# Exploring a minibinder for a bacterial DUF86 domain-containing protein

The target is a bacterial DUF86 domain-containing protein.

Target sequence: MKDPKKVLKEVKTHLEMVKYEKERIEERGLNPDILEEKDFLILLDAFIFRFIKLQSSIGEKLFPLLYEFLTGRDYTEVTFIDILNALEKYKIIPSAEYWRKLRKLRNEFVHIYPWETDLKLEAVKRALEEVPKIEAIVKKIEEVLNV

Starting binder sequence: MELTAEEYLYKAFTEDFDEEQYEIIEEMLKILQKKGYDKAEAISLAMRIYYANQDNPEEALKEVE

Computed backbone of the complex, before any changes:
Amino acid sequence: MKDPKKVLKEVKTHLEMVKYEKERIEERGLNPDILEEKDFLILLDAFIFRFIKLQSSIGEKLFPLLYEFLTGRDYTEVTFIDILNALEKYKIIPSAEYWRKLRKLRNEFVHIYPWETDLKLEAVKRALEEVPKIEAIVKKIEEVLNV
Amino acid sequence: MELTAEEYLYKAFTEDFDEEQYEIIEEMLKILQKKGYDKAEAISLAMRIYYANQDNPEEALKEVE
Repeated sequence: MKDPKKVLKEVKTHLEMVKYEKERIEERGLNPDILEEKDFLILLDAFIFRFIKLQSSIGEKLFPLLYEFLTGRDYTEVTFIDILNALEKYKIIPSAEYWRKLRKLRNEFVHIYPWETDLKLEAVKRALEEVPKIEAIVKKIEEVLNV
Repeated sequence: MELTAEEYLYKAFTEDFDEEQYEIIEEMLKILQKKGYDKAEAISLAMRIYYANQDNPEEALKEVE
């Protein structure tokens, strides 16, 4: 069985890079003029990759292990929604619905073609707003795991 | 030496891949660049195809041919 503290270390690495990229993006500003700047479009894609990894590492790797840590029950015997509902009860996440919305945003990035830059920009704007909320969740998990 | 923007993007995509995943992604990028995508476009498209196949690089590779 994987150690949730090792997965948390991976998650924190993704979070730090996402925060760095968020700061670089916000310093420049998000407006249609950026669509003509290749290096900035590349920065947006790096943020997208890191956001996908951040969300996925938390939801797919960390949450099941955290569920077992908190409940003593085998995560393979319950559904993902059962895991989210339990984490909501432990106040790790604000709601199961919130996490499902984050997962939907992550999935939007997968379906946006590289040349659909307007759609990409709008999705990035929404993801930037989620970064502080994800950081708060990670800090709560750190407290629970006593790290 | 600082990373170029394209090198930064490549690292962001591949940094936690194992050796087998890395080799498959390199092959995808080679195919996509032969089809006329520049390196940054190829990386972005490879990422899309990779994650659309639920993190299965072998299925993603089949999709690019």

All structures and binding changes described here are computed predictions, not measurements.

## 1. What do Leu9Asp and Arg48Val do to the starting binder?

The variant is predicted to bind far worse, so the starting design remains the incumbent, the best design so far. Leu9, in the binder's first helix, originally nestles against target Ile42, Asp45, Ala46 and Phe49, while Arg48, in its third helix, touches target Val110. The variant cannot be placed reliably. Burying a charge in that largely hydrophobic patch is a plausible cause, though Val48 may contribute.

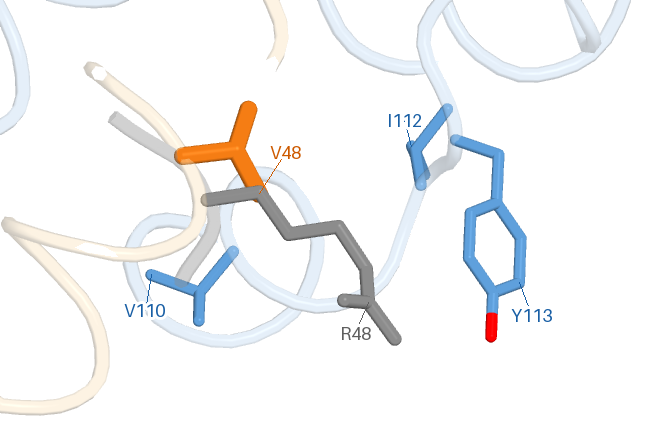
Arg48Val near target Val110, Ile112 and Tyr113, with the variant overlaid on the earlier pose, the old side chain gray, the new one orange and target residues blue. The close-ups each come from a single predicted structure, whose polar contacts are dashed; only those that persist from model to model count as bonds in the text.

## 2. How does the binder fare with Leu9Ser and Asp16Trp?

It is predicted to bind far worse, and neither replacement is kept. No dependable binding arrangement emerges. Serine lacks leucine's hydrophobic bulk, and tryptophan cannot reproduce the salt bridge from binder loop residue Asp16 to target Lys53, so either could be responsible.

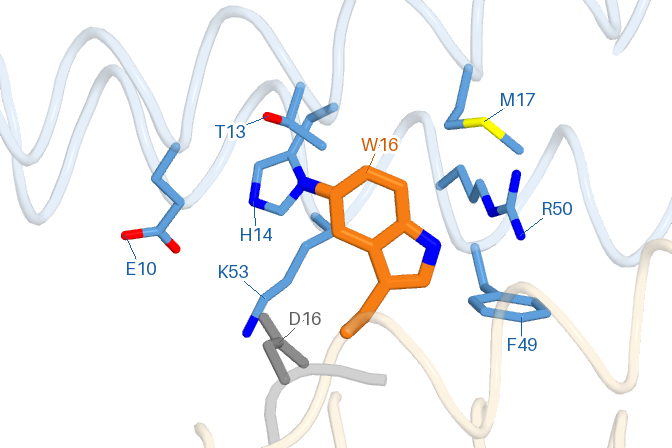
Asp16Trp beside target Glu10, Arg50 and Lys53.

## 3. What follows from Ala12Val and Gln54Gly?

This variant is predicted to bind better and becomes the incumbent. In the binder's first helix, Val12 trades alanine's contact with target Ala46 for Phe49, while still touching Arg50 and hydrogen bonding through the backbone to Lys53. Binder Glu15 and Asp55 gain salt bridges to target Lys53 and Arg106, respectively, although binder Phe13 loses its contacts. Valine's extra hydrophobic surface may help. Loop position 54 has no lasting target contact in either form, but glycine could act indirectly.

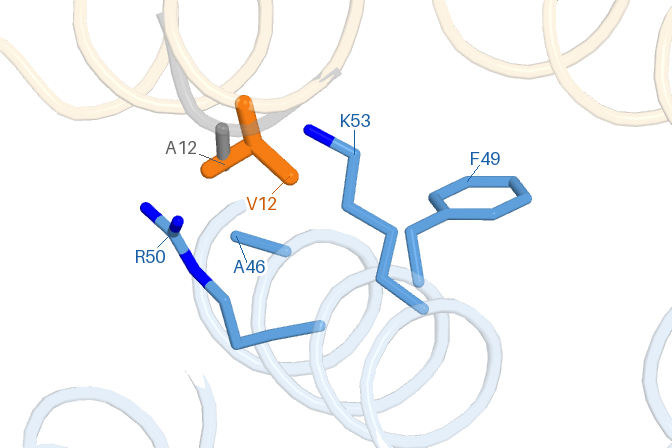
Ala12Val among target Ala46, Phe49, Arg50 and Lys53.

## 4. What happens with Ala5Tyr, Tyr51Glu and Asp55Gln?

Predicted binding is worse, and the incumbent stays. Tyr5, in the binder's first helix, keeps target Asp39 and Ile42 but loses Leu43. In the third helix, Glu51 retains tyrosine's contacts and gains a salt bridge to target Arg106, while binder loop residue Gln55 gives one up. A charge beside target Phe49, Ile52 and Val110 may be costly, but the effects cannot be separated.

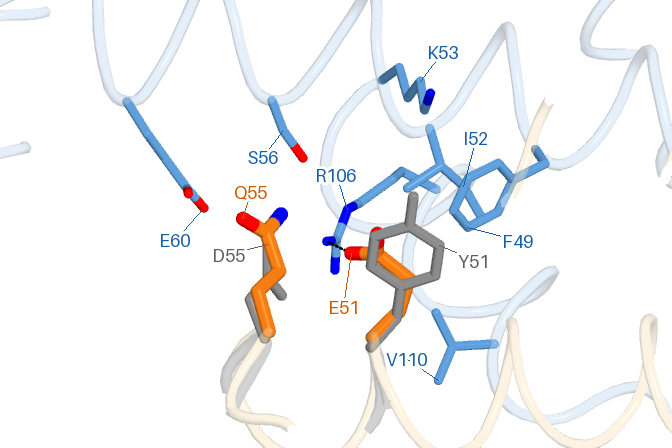
Tyr51Glu and Asp55Gln near target Phe49, Ile52, Arg106 and Val110.

## 5. How do Ala5Lys and Ala52Ile compare with the incumbent?

The pair is predicted to bind worse and is dropped. Binder Lys5 loses target Leu43 and forms no salt bridge with nearby Asp39. Ile52, in the third helix, rests against target Val110, which alanine only grazed, but binder Asp55 loses its bridge to target Arg106. The losses may outweigh the added packing.

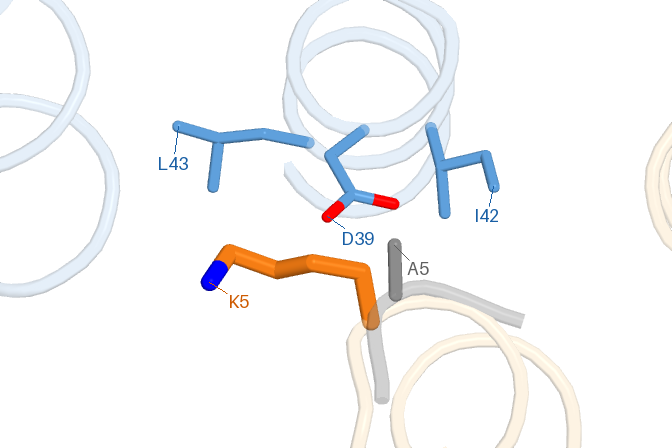
Ala5Lys beside target Asp39, Ile42 and Leu43.

## 6. What is the effect of Ala5Trp and Tyr37Phe?

Predicted binding is about the same, so the incumbent stands. Binder Trp5 keeps alanine's partners and also reaches target Tyr20 and Arg24. Loop residue Phe37 lies against target Trp115 as tyrosine did, suggesting that the hydroxyl is dispensable. Position 5 apparently has room for a large ring, though any gain may be offset as binder Arg48 approaches the similarly charged target Lys120.

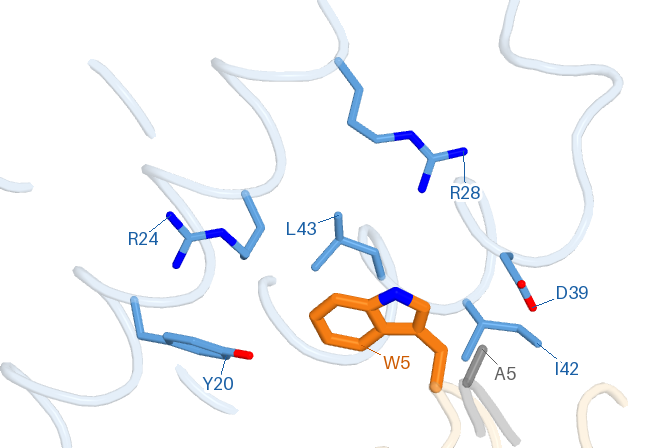
Ala5Trp with target Tyr20, Arg24, Asp39, Ile42 and Leu43.

## 7. Where do Tyr8Lys and Met47Leu lead?

They give a variant predicted to bind far worse, which is discarded. In the incumbent's first helix, Tyr8 touches target Met17 and Ala46 and hydrogen bonds to Glu21 and Arg50. Met47, in the third helix, meets target Phe49. The variant's placement is uncertain. Losing tyrosine's combination of ring and hydroxyl may explain this, though Leu47 is not tested alone.

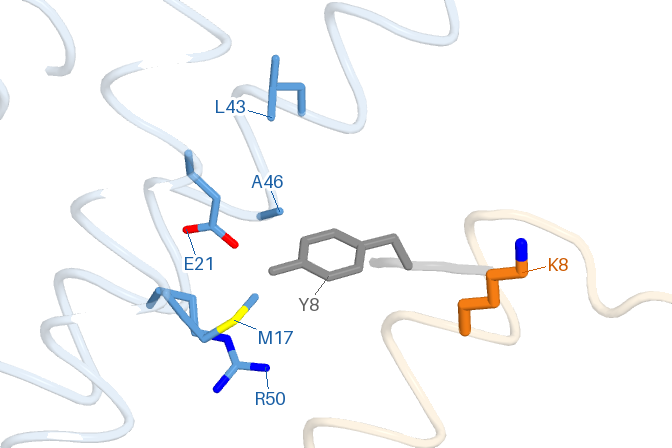
Tyr8Lys among target Met17, Glu21, Ala46 and Arg50.

## 8. What comes of Ala5Thr and Met47Glu?

The variant is predicted to bind far worse and is set aside. Both positions keep their partners, but binder Tyr8 loses its hydrogen bond to target Arg50, Glu15 its bridge to target Lys53, and Tyr51 its contact with target Val110. A carboxylate against target Phe49 may unsettle the interface, as might threonine, whose branching suits helices less well than alanine.

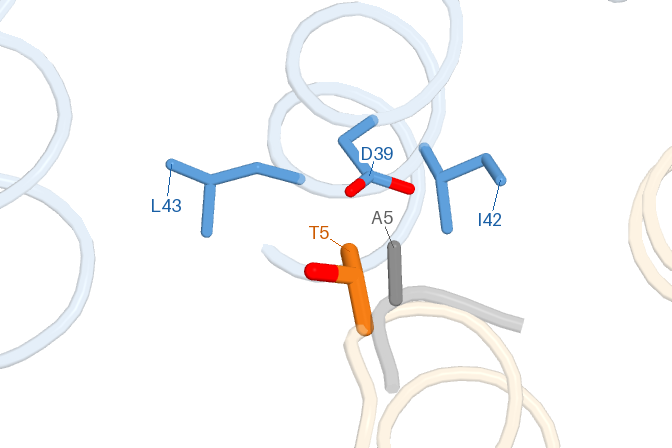
Ala5Thr next to target Asp39, Ile42 and Leu43.

## 9. How does the binder respond to Glu15His, Ser44Tyr and Asp55Tyr?

It is predicted to bind far worse, leaving the incumbent in place. The replacements remove first-helix Glu15, which pairs with target Arg50 and Lys53, and Asp55, which pairs with target Arg106. They also put a bulky ring where third-helix Ser44 hydrogen bonds to target Asp45. Without a trustworthy modelled complex, lost charge pairing and crowding remain only possibilities.

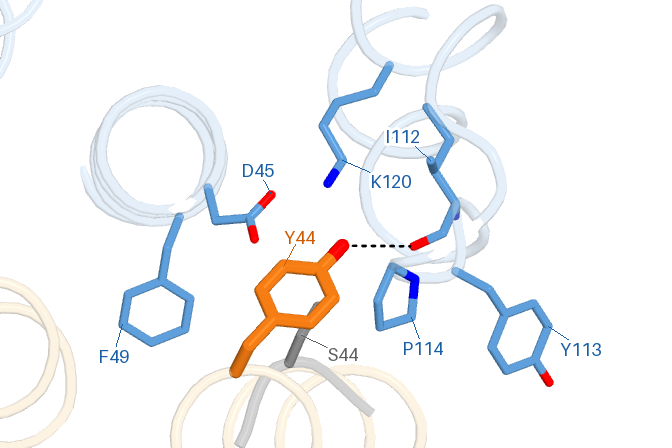
Ser44Tyr near target Asp45, Phe49 and Pro114.

## 10. What do Glu15Tyr and Asp38Glu change?

Predicted binding is far worse, and neither is retained. Binder loop residue Glu38 preserves the salt bridge to target Lys38. Tyr15, however, touches target His14 instead of pairing with Arg50 and Lys53, and binder Tyr8, Val12 and Asp16 also lose polar links to that basic pair. The missing charge at position 15 is the likelier cause.

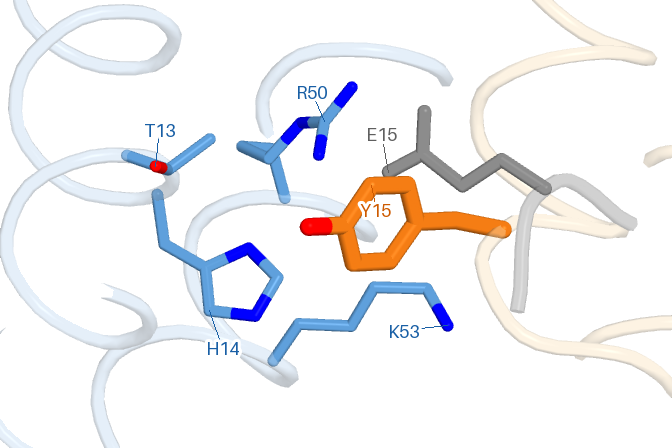
Glu15Tyr with target His14, Arg50 and Lys53.

## 11. What about Asp38Glu, Arg48Glu and Ala52Val?

This combination is predicted to bind far worse and is not adopted. Binder Glu38 again holds target Lys38, and Val52 only brushes the target. Arg48 had lain along target Phe49, Val110, Ile112 and Tyr113, hydrogen bonding to the Ile112 backbone, whereas Glu48 touches just His111 and Tyr113. Losing a hydrogen bond donor may matter, as may the vanished bridge from binder Asp55 to target Arg106.

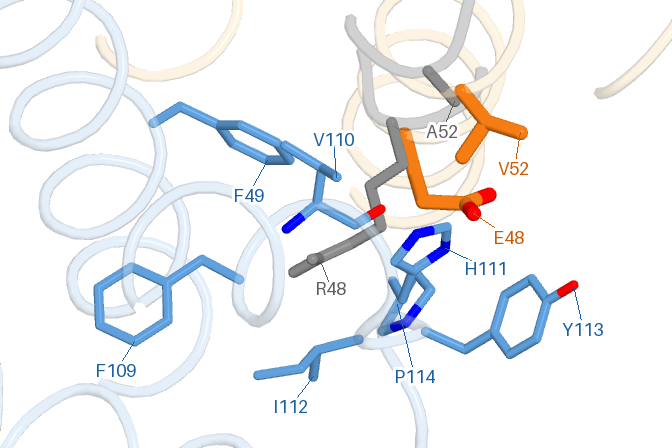
Arg48Glu and Ala52Val beside target Val110, His111, Ile112 and Tyr113.

## 12. How do Ser44Val, Met47Tyr and Tyr51Val fare together?

The variant is predicted to bind better and takes over as incumbent. Binder Val44 exchanges a hydrogen bond to target Asp45 for packing and keeps Pro114. Tyr47 still touches target Phe49, adding a hydrogen bond to its backbone and a contact with Ile52. Val51 leaves target Phe49 but keeps Ile52 and Val110. Binder Phe13 and Ile43 now reach Phe49 too, so a closer fit around that ring may outweigh losses such as binder Asp55's salt bridge.

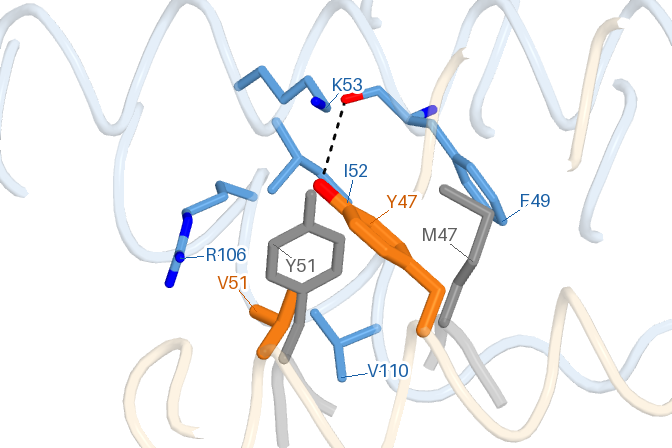
Tyr51Val and Met47Tyr around target Phe49, Ile52 and Val110.

## 13. What results from Ala5Thr and Glu15Asp?

The pair is predicted to bind far worse, so the incumbent continues. Binder Thr5 loses target Leu43, while Asp15 still bridges to target Arg50 and Lys53. These contacts do not explain so large a drop. Both new residues favor helices less than those they replace, which might contribute.

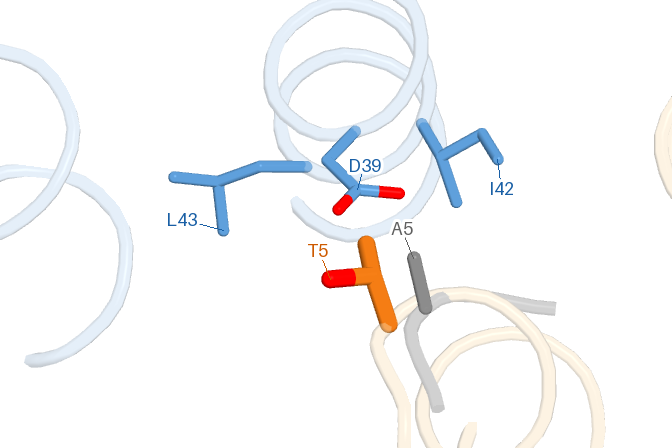
Ala5Thr facing target Asp39, Ile42 and Leu43.

## 14. What do Tyr8Ile, Val12Glu and Tyr47Gln bring?

They make predicted binding worse and are not carried forward. Binder Ile8 loses the hydrogen bond to target Glu21 and scarcely reaches the surface. Gln47 loses target Ile52 and the bond to the Phe49 backbone. Glu12 gains a salt bridge to target Arg50 but sits near the negative Glu21. The new bridge seemingly cannot offset that repulsion and the missing rings.

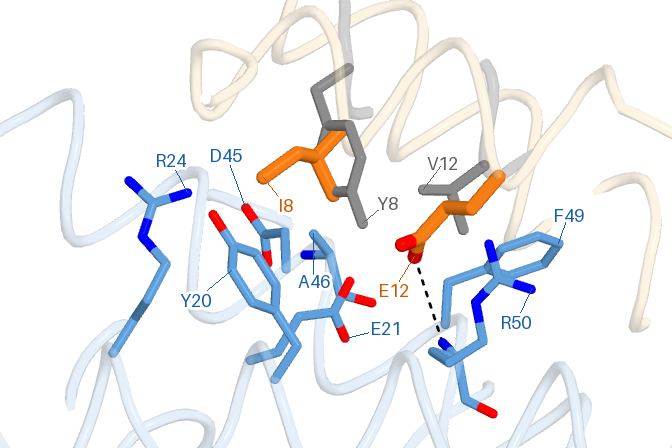
Val12Glu and Tyr8Ile near target Glu21, Ala46, Phe49 and Arg50.

## 15. How do Leu45Ile and Arg48Gln affect the binder?

It is predicted to bind better, making this variant the incumbent. In the third helix, Ile45 keeps target Pro114 and releases Tyr113. Arg48 had hydrogen bonded to the backbone of target Val110, while Gln48 bonds to the backbones of Phe109 and Ile112 and still touches Val110. A neutral amide may suit this stretch of backbone, though Ile45 could share the credit. The gain comes despite binder Asp16 losing its bridge to target Lys53.

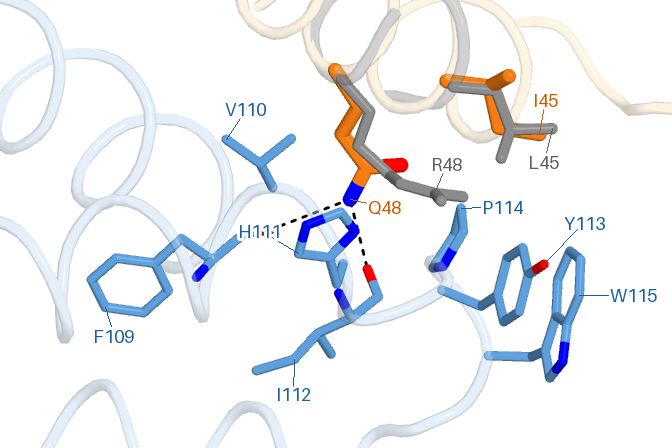
Arg48Gln and Leu45Ile along target Phe109, Val110, Ile112 and Pro114.

## 16. What happens when Ala5Leu accompanies Glu15Tyr?

The variant is predicted to bind far worse, and the incumbent is unchanged. No reliable arrangement shows whether Leu5 keeps alanine's contacts with target Asp39 and Ile42. Since position 5 accommodated tryptophan earlier, suspicion falls mainly on losing binder Glu15's bridges to target Arg50 and Lys53.

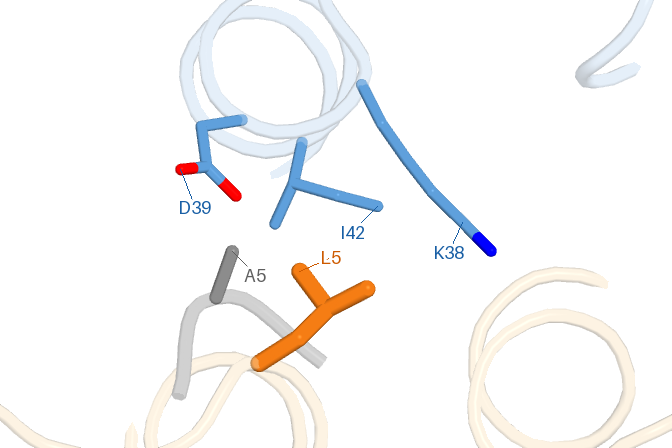
Ala5Leu beside target Lys38, Asp39 and Ile42.

## 17. What is the outcome of Leu9Tyr and Ile45Met?

Predicted binding is far worse, and both are rejected. The binder again has no well-defined position on the target. Tyrosine may be too large for leucine's place among target Ile42, Asp45, Ala46 and Phe49, although methionine might also disturb the contact with target Pro114.

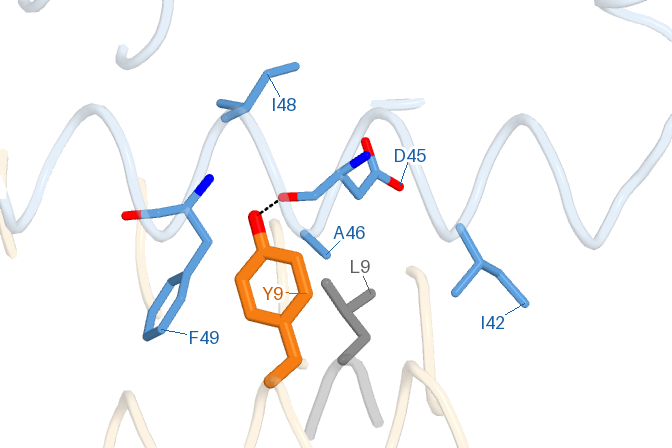
Leu9Tyr among target Ile42, Asp45, Ala46 and Phe49.

## What does this target want from a binder?

The best design overall is variant 15, predicted to bind far better than the start, with a confidently modelled interface. It carries Ala12Val, Ser44Val, Leu45Ile, Met47Tyr, Arg48Gln, Tyr51Val and Gln54Gly.

Final binder sequence: MELTAEEYLYKVFTEDFDEEQYEIIEEMLKILQKKGYDKAEAIVIAYQIYVANGDNPEEALKEVE

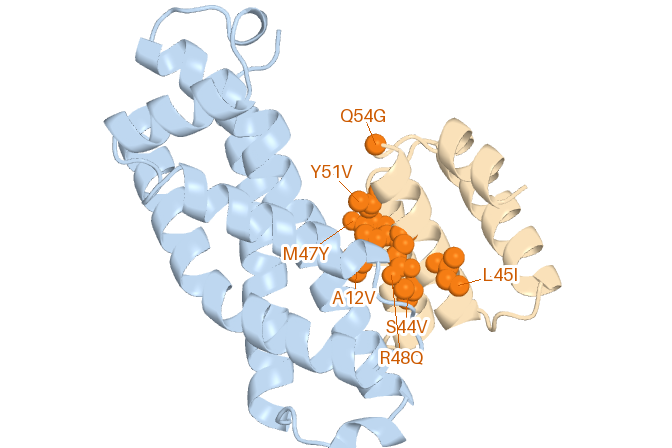
The final complex, with the target pale blue, the binder pale orange and side chains that differ from the start as orange spheres.

Because replacements always come in groups, individual preferences are inferences. On the binder's first helix, the predictions favor Tyr8 hydrogen bonding to target Glu21, hydrophobic Leu9 and Val12 beside target Phe49, and Glu15 opposite target Arg50 and Lys53. On the third helix, they favor compact hydrophobic residues at 44, 45 and 51, tyrosine at 47 against target Phe49 and Ile52, and an amide at 48 that bonds to the target backbone. In the binder's loop, every variant keeps an aromatic residue at 37 and an acid at 38, the partners of target Trp115 and Lys38.

The predictions argue against replacing Leu9 or Glu15, even with aspartate at 15, and against removing Tyr8 or putting acids at 47, 48 or 51. No variant that enlarges Ala5 improves predicted binding, even when it adds contacts.